A tryptophan on a helix of the target, a putative methyltransferase from Selenomonadaceae, lay at the centre of the site addressed by a 90-residue minibinder.

Target sequence: MDIESMARYWSQDAENYGNIIQDELASFRVEAWQKLLREKMPADTHRVLDLGCGPAFFSIILAKMGLEVTAVDCAEGMLAQARQLIEMTGVSVDLQQMDINQLDFATGSFDVIVSRNVTWTLSNPWQVYAECQRLLRPGGRLLLFDANWNMPLYDEDMARRAEDRRQECLRQYDDALEVADEVTEPLDPLQLPLSGTKRPYWDVELLRSMGFGEVHAEFDLTERLWDEKERLLYGETPLFGVFATKF

Starting binder sequence: GLQDLYDAATKLWQKFPIEDSDLVFKLIILIFAFLREFGNDEILQLTTDFVETVVDNPDFEAVEKMKELLEKGDKQAVIDFMSDYVKENN

The predicted pose of the binder on its target:
């Protein structure tokens, strides 16, 4: 899938994502994420890139920590939601429309690069990770957060358990966190290079091979970062973190 | 340069069935490590040509042989194999 198609796909459901992020900004998750991010970033962090920012949850909470945030996304619909939420919260974020496969920043421009729920969509993950290394100053860190969202497409038992969880979530909460109903530009997850890939093992090995000096993963961050409903609903695909330091 | 290799690596990853994915992933990891240690413009181009040649006509034996040579760490054997393979298949 090319970048224009990806941008149209994400833009068509952007208001729903904006609403989700607005709720997240009013929840325990702000403090929980700020604490985790502070633990993982260098003490002298100032300049941060939010890669594939969506409606800008990370950008907003990082700006509230006093950091200088640049945020990029290819989808104009997402950027429209990000602008609205940034204005509502009163923070300062340098928001730019950009293809994350072709980043236009100088070498060493950032102390930290963060990304949440984006890397599963990459069409050329090798290039993006190599660019992240280039963009980081020495001692800077890449902090990636994602889940194996598409793994149930490759594992019938996992798919069955995920459906059981969805039904239980509906029973307990009368809601299963459904995304928007109708999309006119479909995304085929089977065409994404990382679908069906065993992450974060894959990410750790790749980042080490590219010369990151220290690479670590936490395989399940959900107790800190998800509420009971999210853990019930998404428990087959827990959120992981990958943390890579440029020497 | 590196952009062409990254594109070729993505195509290689997608060309082989999921059951061969560990072999293909290991090859790609070893190639990046090899280029980081020994790479120059000529070796980068040869490696890109090798990967593209395998993508154009998928060859599991060439992938396995290349992986074995990279694991042994003999720089010249790796270069000779890639050179011979590209010449013979183009």
């Amino acid at each position: 899938m090319d970048i224009e198609s990806m941008a149209r796909y994400w833009s068509q459901d952007a208001e729903n994502y904006g609403n989700i992020i607005q709720d997240e900004l009013a929840s325990f998750r702000v403090e929980a994420w700020q604490k985790l991010l502070r633990e993982k970033m260098p003490a002298d962090t100032h300049r941060v890139l939010d890669l594939g920012c969506g409606p800008a949850f990370f950008s907003i909470i990082l700006a509230k920590m006093g950091l200088e945030v640049t945020a990029v996304d290819c989808a104009e619909g997402m950027l429209a939601q990000a602008r609205q939420l940034i204005e509502m919260t009163g923070v300062s974020v340098d928001l730019q429309q950009m293809d994350i496969n072709q980043l236009d920043f100088a070498t060493g421009s950032f102390d930290v690069i963060v990304s949440r729920n984006v890397t599963w969509t990459l069409s050329n993950p090798w290039q993006v990770y190599a660019e992240c290394q280039r963009l980081l100053r020495p001692g800077g860190r890449l902090l990636l957060f994602d889940a194996n969202w598409n793994m149930p497409l490759y594992d019938e038992d996992m798919a069955r358990r995920a459906e059981d969880r969805r039904q239980e979530c509906l029973r307990q909460y009368d809601d299963a966190l459904e995304v928007a109903d109708e999309v006119t530009e479909p995304l085929d997850p089977l065409q994404l290079p990382l679908s069906g890939t065993k992450r974060p093992y894959w990410d750790v090995e790749l980042l080490r091979s590219m010369g990151f000096g220290e690479v670590h993963a936490e395989f399940d961050l959900t107790e800190r970062l998800w509420d009971e409903k999210e853990r019930l609903l998404y428990g087959e695909t827990p959120l992981f973190g990958v943390f890579a330091t440029k020497f | 340069g590196l952009q062409d290799l990254y594109d070729a690596a993505t195509k290689l990853w997608q060309k082989f069935p999921i059951e061969d994915s560990d072999l293909v992933f290991k090859l790609i990891i070893l190639i990046f490590a090899f280029l980081r240690e020994f790479g120059n413009d000529e070796i980068l181009q040869l490696t890109t040509d090798f990967v593209e040649t395998v993508v154009d006509n998928p060859d599991f034996e060439a992938v396995e042989k290349m992986k074995e040579l990279l694991e042994k760490g003999d720089k010249q054997a790796v270069i000779d194999f890639m050179s011979d393979y590209v010449k013979e298949n183009n």

All structures and binding outcomes described here were computed, not measured.

In the starting model, this tryptophan, W126, was surrounded by Y6, A9, T10 and W13 of binder helix 1 and by I28 and F32 of helix 2. The second helix also ran along target W202, E205, L206 and S209. Each mutant was made from, and compared with, the best design up to that point, termed the baseline. All substitutions were in the binder.

## A9->L

A9->L was predicted to be highly beneficial for binding relative to the starting design. Both side chains lay against target W126, but leucine offers more nonpolar surface and probably covered the indole ring more fully. The gain came although binder D7 and W13 lost hydrogen bonds to target N124 and the P193 backbone, respectively, and binder F25 lost touch with target E205. This mutant became the baseline.

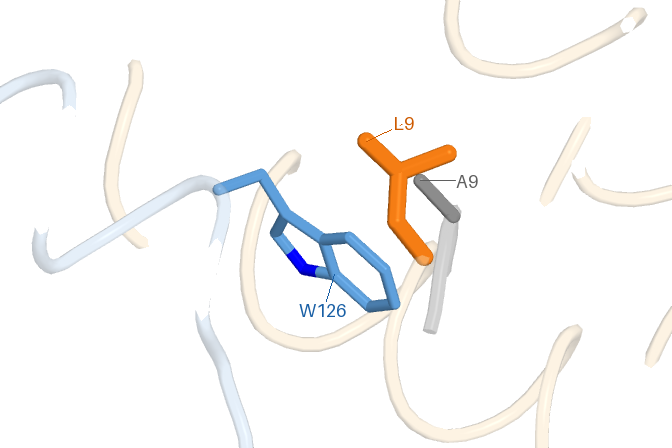
A9->L beside target W126, with the old side chain in gray, the new one in orange and the target in blue. The close-ups each come from a single predicted structure, whose polar contacts are dashed; the text follows the consensus of the predictions, so the two can differ.

## F25->M

The affinity of the F25->M mutant was estimated to be much higher than that of the baseline. Phenylalanine at this helix 2 position had rested on target W202 alone, whereas methionine also reached W126 and P193, and its backbone hydrogen-bonded to W202. The flexible thioether chain apparently fitted between these rings better than a rigid phenyl group. Nearby, binder K26 gained a salt bridge to target E205, while binder A33 and the I29 backbone engaged target S209. The substitution was carried forward.

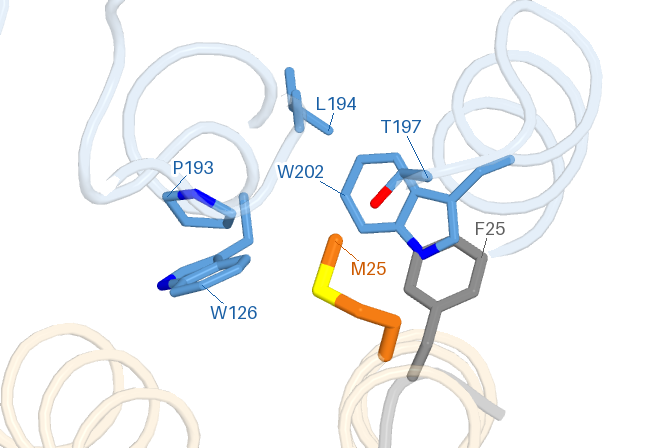
F25->M among target W126, P193, L194, T197 and W202.

## I29->V

What I29->V produced in the model was essentially unaltered binding. Valine preserved the packing against target W202, E205 and L206 and the backbone hydrogen bond to S209, suggesting that the extra carbon of isoleucine added little. The baseline kept I29.

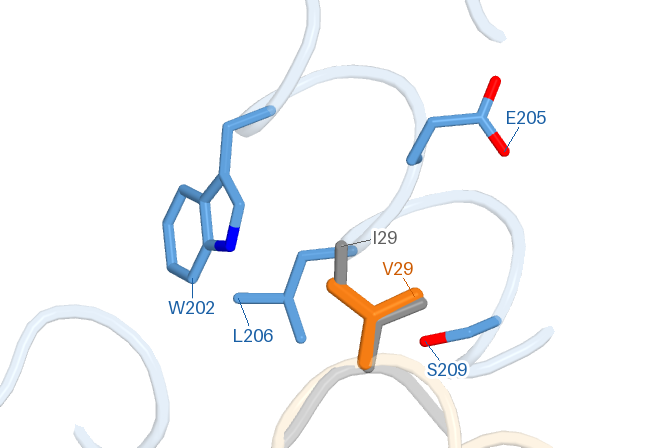
I29->V with target W202, E205, L206 and S209.

## L9->W + T10->Y

On evaluation, L9->W + T10->Y was predicted to bind far more weakly than the baseline. Tryptophan still met target W126. Tyrosine, replacing a threonine that only grazed the target, reached S123 and P193 and hydrogen-bonded to the Q191 backbone. However, binder Y6 lost contact with target A130, as did binder A33 with target S209. The added bulk may have shifted the helices, although neither substitution was tested alone. Both were discarded.

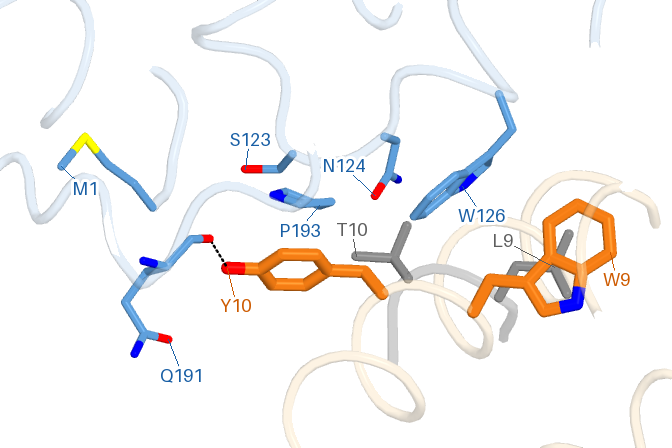
L9->W + T10->Y near target S123, N124, W126, Q191 and P193.

## D7->E + F32->L

In the computational screen, D7->E + F32->L was predicted to weaken binding greatly. Binder F32 had sat against target W126, L206 and M210, but leucine merely brushed W126 and L206, and the binder I29 backbone lost its bond to target S209. Position 7 went from marginal contact with target Q127 to no stable contact. An underfilled hydrophobic patch was the likelier explanation, though the effects were not separated. The pair was dropped.

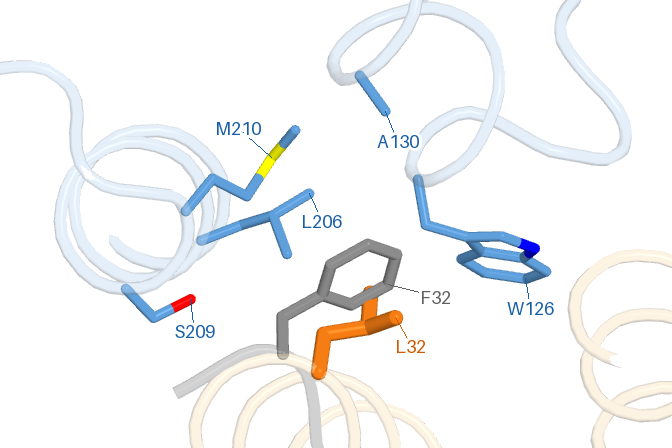
F32->L with target W126, A130, L206, S209 and M210.

## R36->N

With R36->N in place, the target was expected to be held about equally tightly. The helix 2 arginine had hydrogen-bonded to the backbone of target S209 and lain against M210 and G211, while the shorter asparagine retained only M210. That bond thus seemed dispensable, perhaps because water could replace it. The baseline was unchanged.

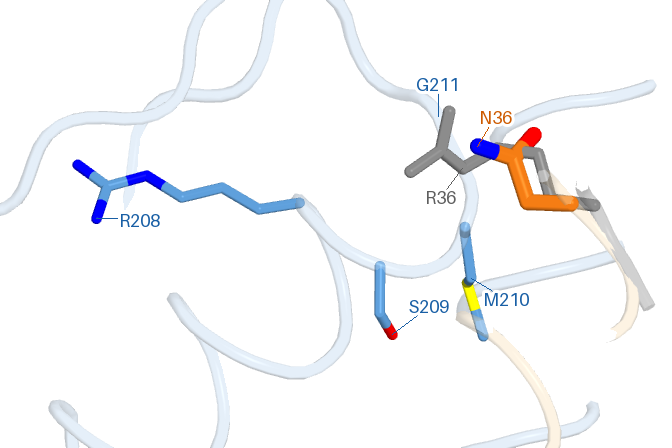
R36->N beside target R208, S209, M210 and G211.

## R36->K

R36->K was judged likely to be neutral for binding. Lysine donated a hydrogen bond to the backbone of target R208 instead of S209 and rested on S209 and G211, while the backbone bond from binder I29 disappeared. This end of the target helix appeared to accept alternative polar arrangements. R36 was retained.

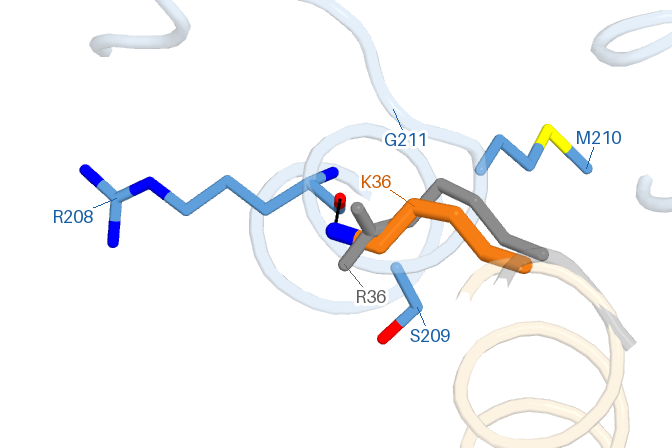
R36->K beside target R208, S209, M210 and G211.

## Y6->L + R36->Y

The affinity of Y6->L + R36->Y was estimated to be lower than that of the baseline. Leucine kept the contacts with target Q127 and A130 and added W126, but tyrosine at position 36 met only G211. Binder T10 gained contact with target N124, whereas the salt bridge to target E205 and the hydrogen bonds to S209 were lost. The decline could not be assigned to either substitution, and neither was kept.

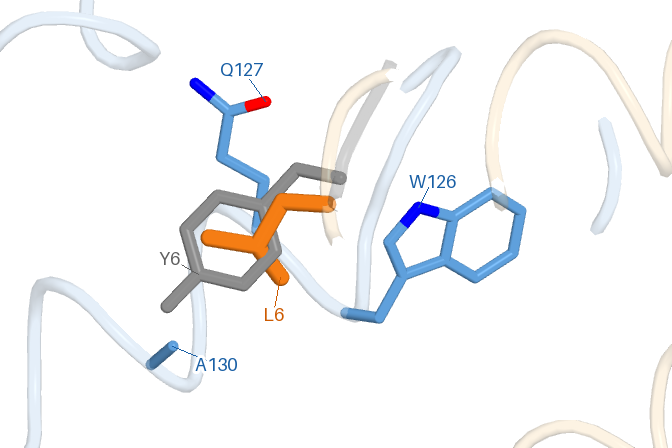
Y6->L with target W126, Q127 and A130.

## I29->Y

What I29->Y produced was much weaker predicted binding. Tyrosine lay against target E205 and S209, giving up the contacts of isoleucine with W202 and L206 and its backbone hydrogen bond. The salt bridge from binder K26 also broke. The ring was presumably too large for a recess that accommodated isoleucine or valine, and the mutant was set aside.

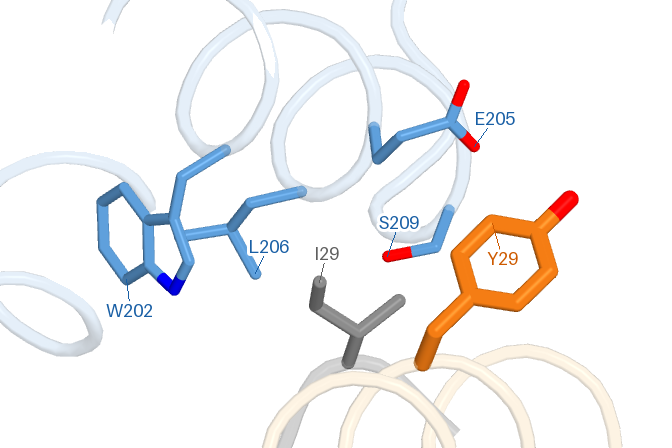
I29->Y with target W202, E205, L206 and S209.

## M25->S

When evaluated, M25->S was computed to bind far more weakly than the baseline. Serine touched target W202 but no longer bonded to it or reached W126 and P193, and binder W13 lost target Q191 and L192. New hydrogen bonds from binder Y6 and T10 did not compensate, which suggested that nonpolar reach mattered more here. Methionine stayed.

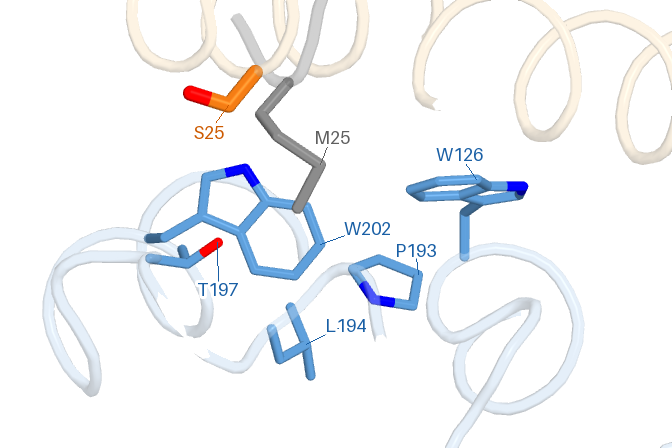
M25->S among target W126, P193, L194, T197 and W202.

## K26->S + I29->V

In the screen, K26->S + I29->V was predicted to leave binding roughly unchanged. Valine again reproduced the contacts of isoleucine, while serine gave up the salt bridge to target E205 and found no lasting partner. Because I29->V alone had been neutral, the ion pair probably contributed little, as is common where water competes for charged groups. The baseline stood.

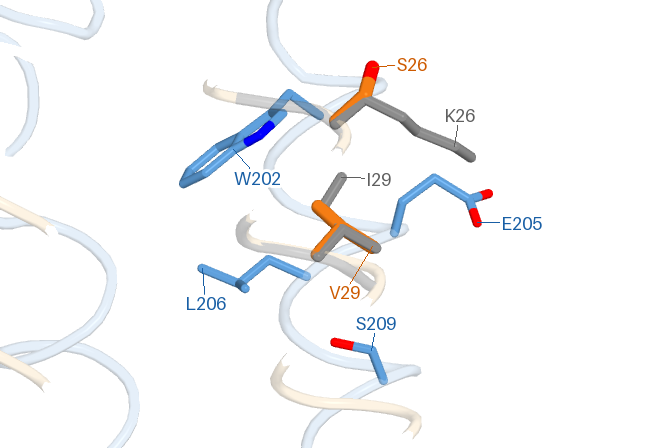
K26->S + I29->V with target W202, E205, L206 and S209.

## Y6->Q

Had Y6->Q been adopted, the model indicated, the target would have been held much more weakly. Glutamine contacted target W126 and Q127 but lost A130, which tyrosine had covered. A flexible polar amide was probably a poor replacement for a broad ring over the methyl group of alanine. Y6 was retained.

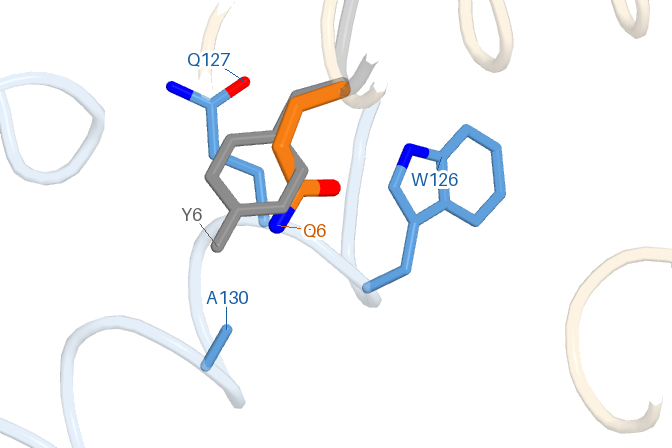
Y6->Q with target W126, Q127 and A130.

## I28->N + R36->Q

I28->N + R36->Q was predicted to be strongly detrimental to binding. Asparagine still touched target W126, but placed an amide where isoleucine had offered hydrocarbon. Glutamine kept target G211 while losing M210 and the bond to S209. The earlier tolerance of asparagine and lysine at position 36 pointed to position 28 as the cause, without establishing it. Neither substitution was carried forward.

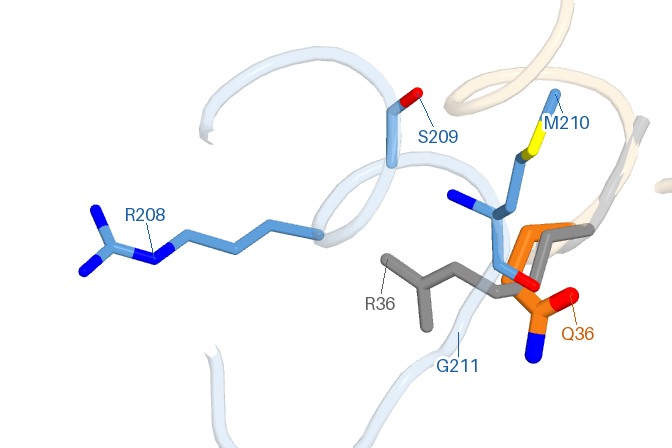
R36->Q beside target R208, S209, M210 and G211.

## P17->H + I29->V

The affinity of P17->H + I29->V was estimated to be higher than that of the baseline. Proline in helix 1 had made no persistent target contact, whereas histidine lightly touched the target loop at L190 and Q191. Valine kept the existing contacts of position 29. Since I29->V alone had been neutral, the gain appeared to require H17, by itself or together with valine. Such faint contacts hardly explained it, and removing a proline may instead have eased the helix backbone. Both substitutions entered the baseline.

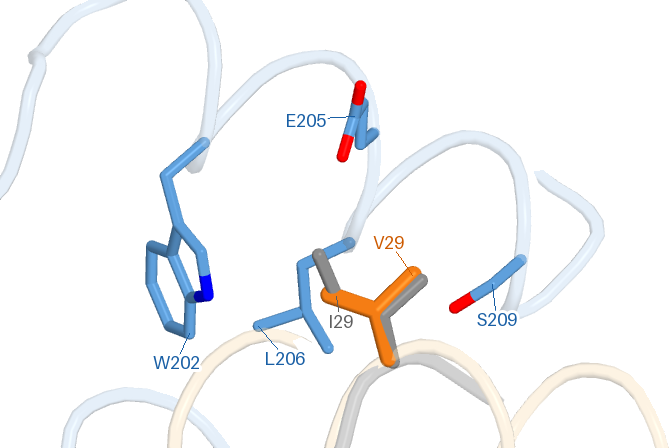
I29->V with target W202, E205, L206 and S209.

## Y6->F + A33->E

What Y6->F + A33->E produced was about the same predicted binding. Phenylalanine preserved the packing on target Q127 and A130 and the backbone hydrogen bond to W126, implying that the tyrosine hydroxyl was unnecessary. Glutamate only skimmed target S209, where alanine had sat closely. The pair was not adopted.

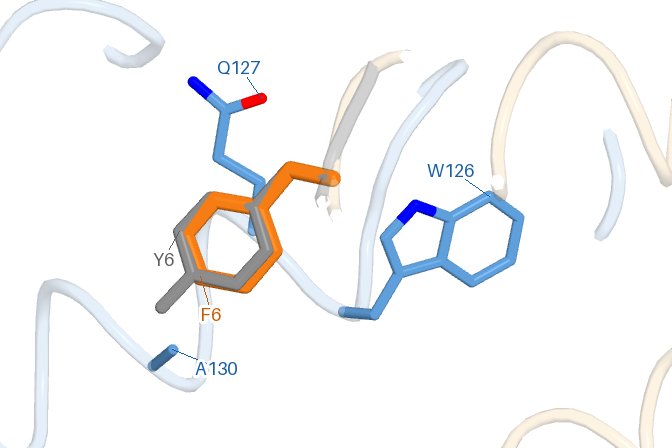
Y6->F with target W126, Q127 and A130.

## The resulting design

The best design combined A9->L + P17->H + F25->M + I29->V. It was predicted to bind far better than the starting design, and its interface was modelled with confidence.

Final binder sequence: GLQDLYDALTKLWQKFHIEDSDLVMKLIVLIFAFLREFGNDEILQLTTDFVETVVDNPDFEAVEKMKELLEKGDKQAVIDFMSDYVKENN

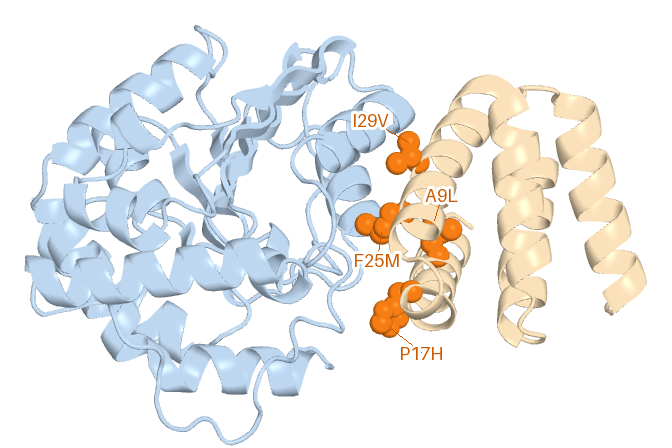
The final complex, with the target in pale blue, the binder in pale orange and the side chains that differ from the start as orange spheres.

Overall, the predictions favored a closely fitted nonpolar enclosure for target W126, formed by binder L9, W13, M25, I28 and F32. The clearest evidence supported leucine over alanine at position 9, and methionine over phenylalanine or serine at position 25, where it bridged target W126, P193 and W202. Position 6 was best served by an aromatic ring over target Q127 and A130, and position 29 by a compact branched side chain against target W202 and L206. Support for I28, F32 and H17 came only from paired substitutions, and W13 was never varied.

The salt bridge from binder K26 and the hydrogen bond from binder R36 could each be given up at little predicted cost. The models disfavored a small polar residue at position 25, an amide at 6 and a bulky ring at 29. Less certainly, they also argued against polarity at 28, a smaller side chain at 32, and large aromatics at 9 and 10 together.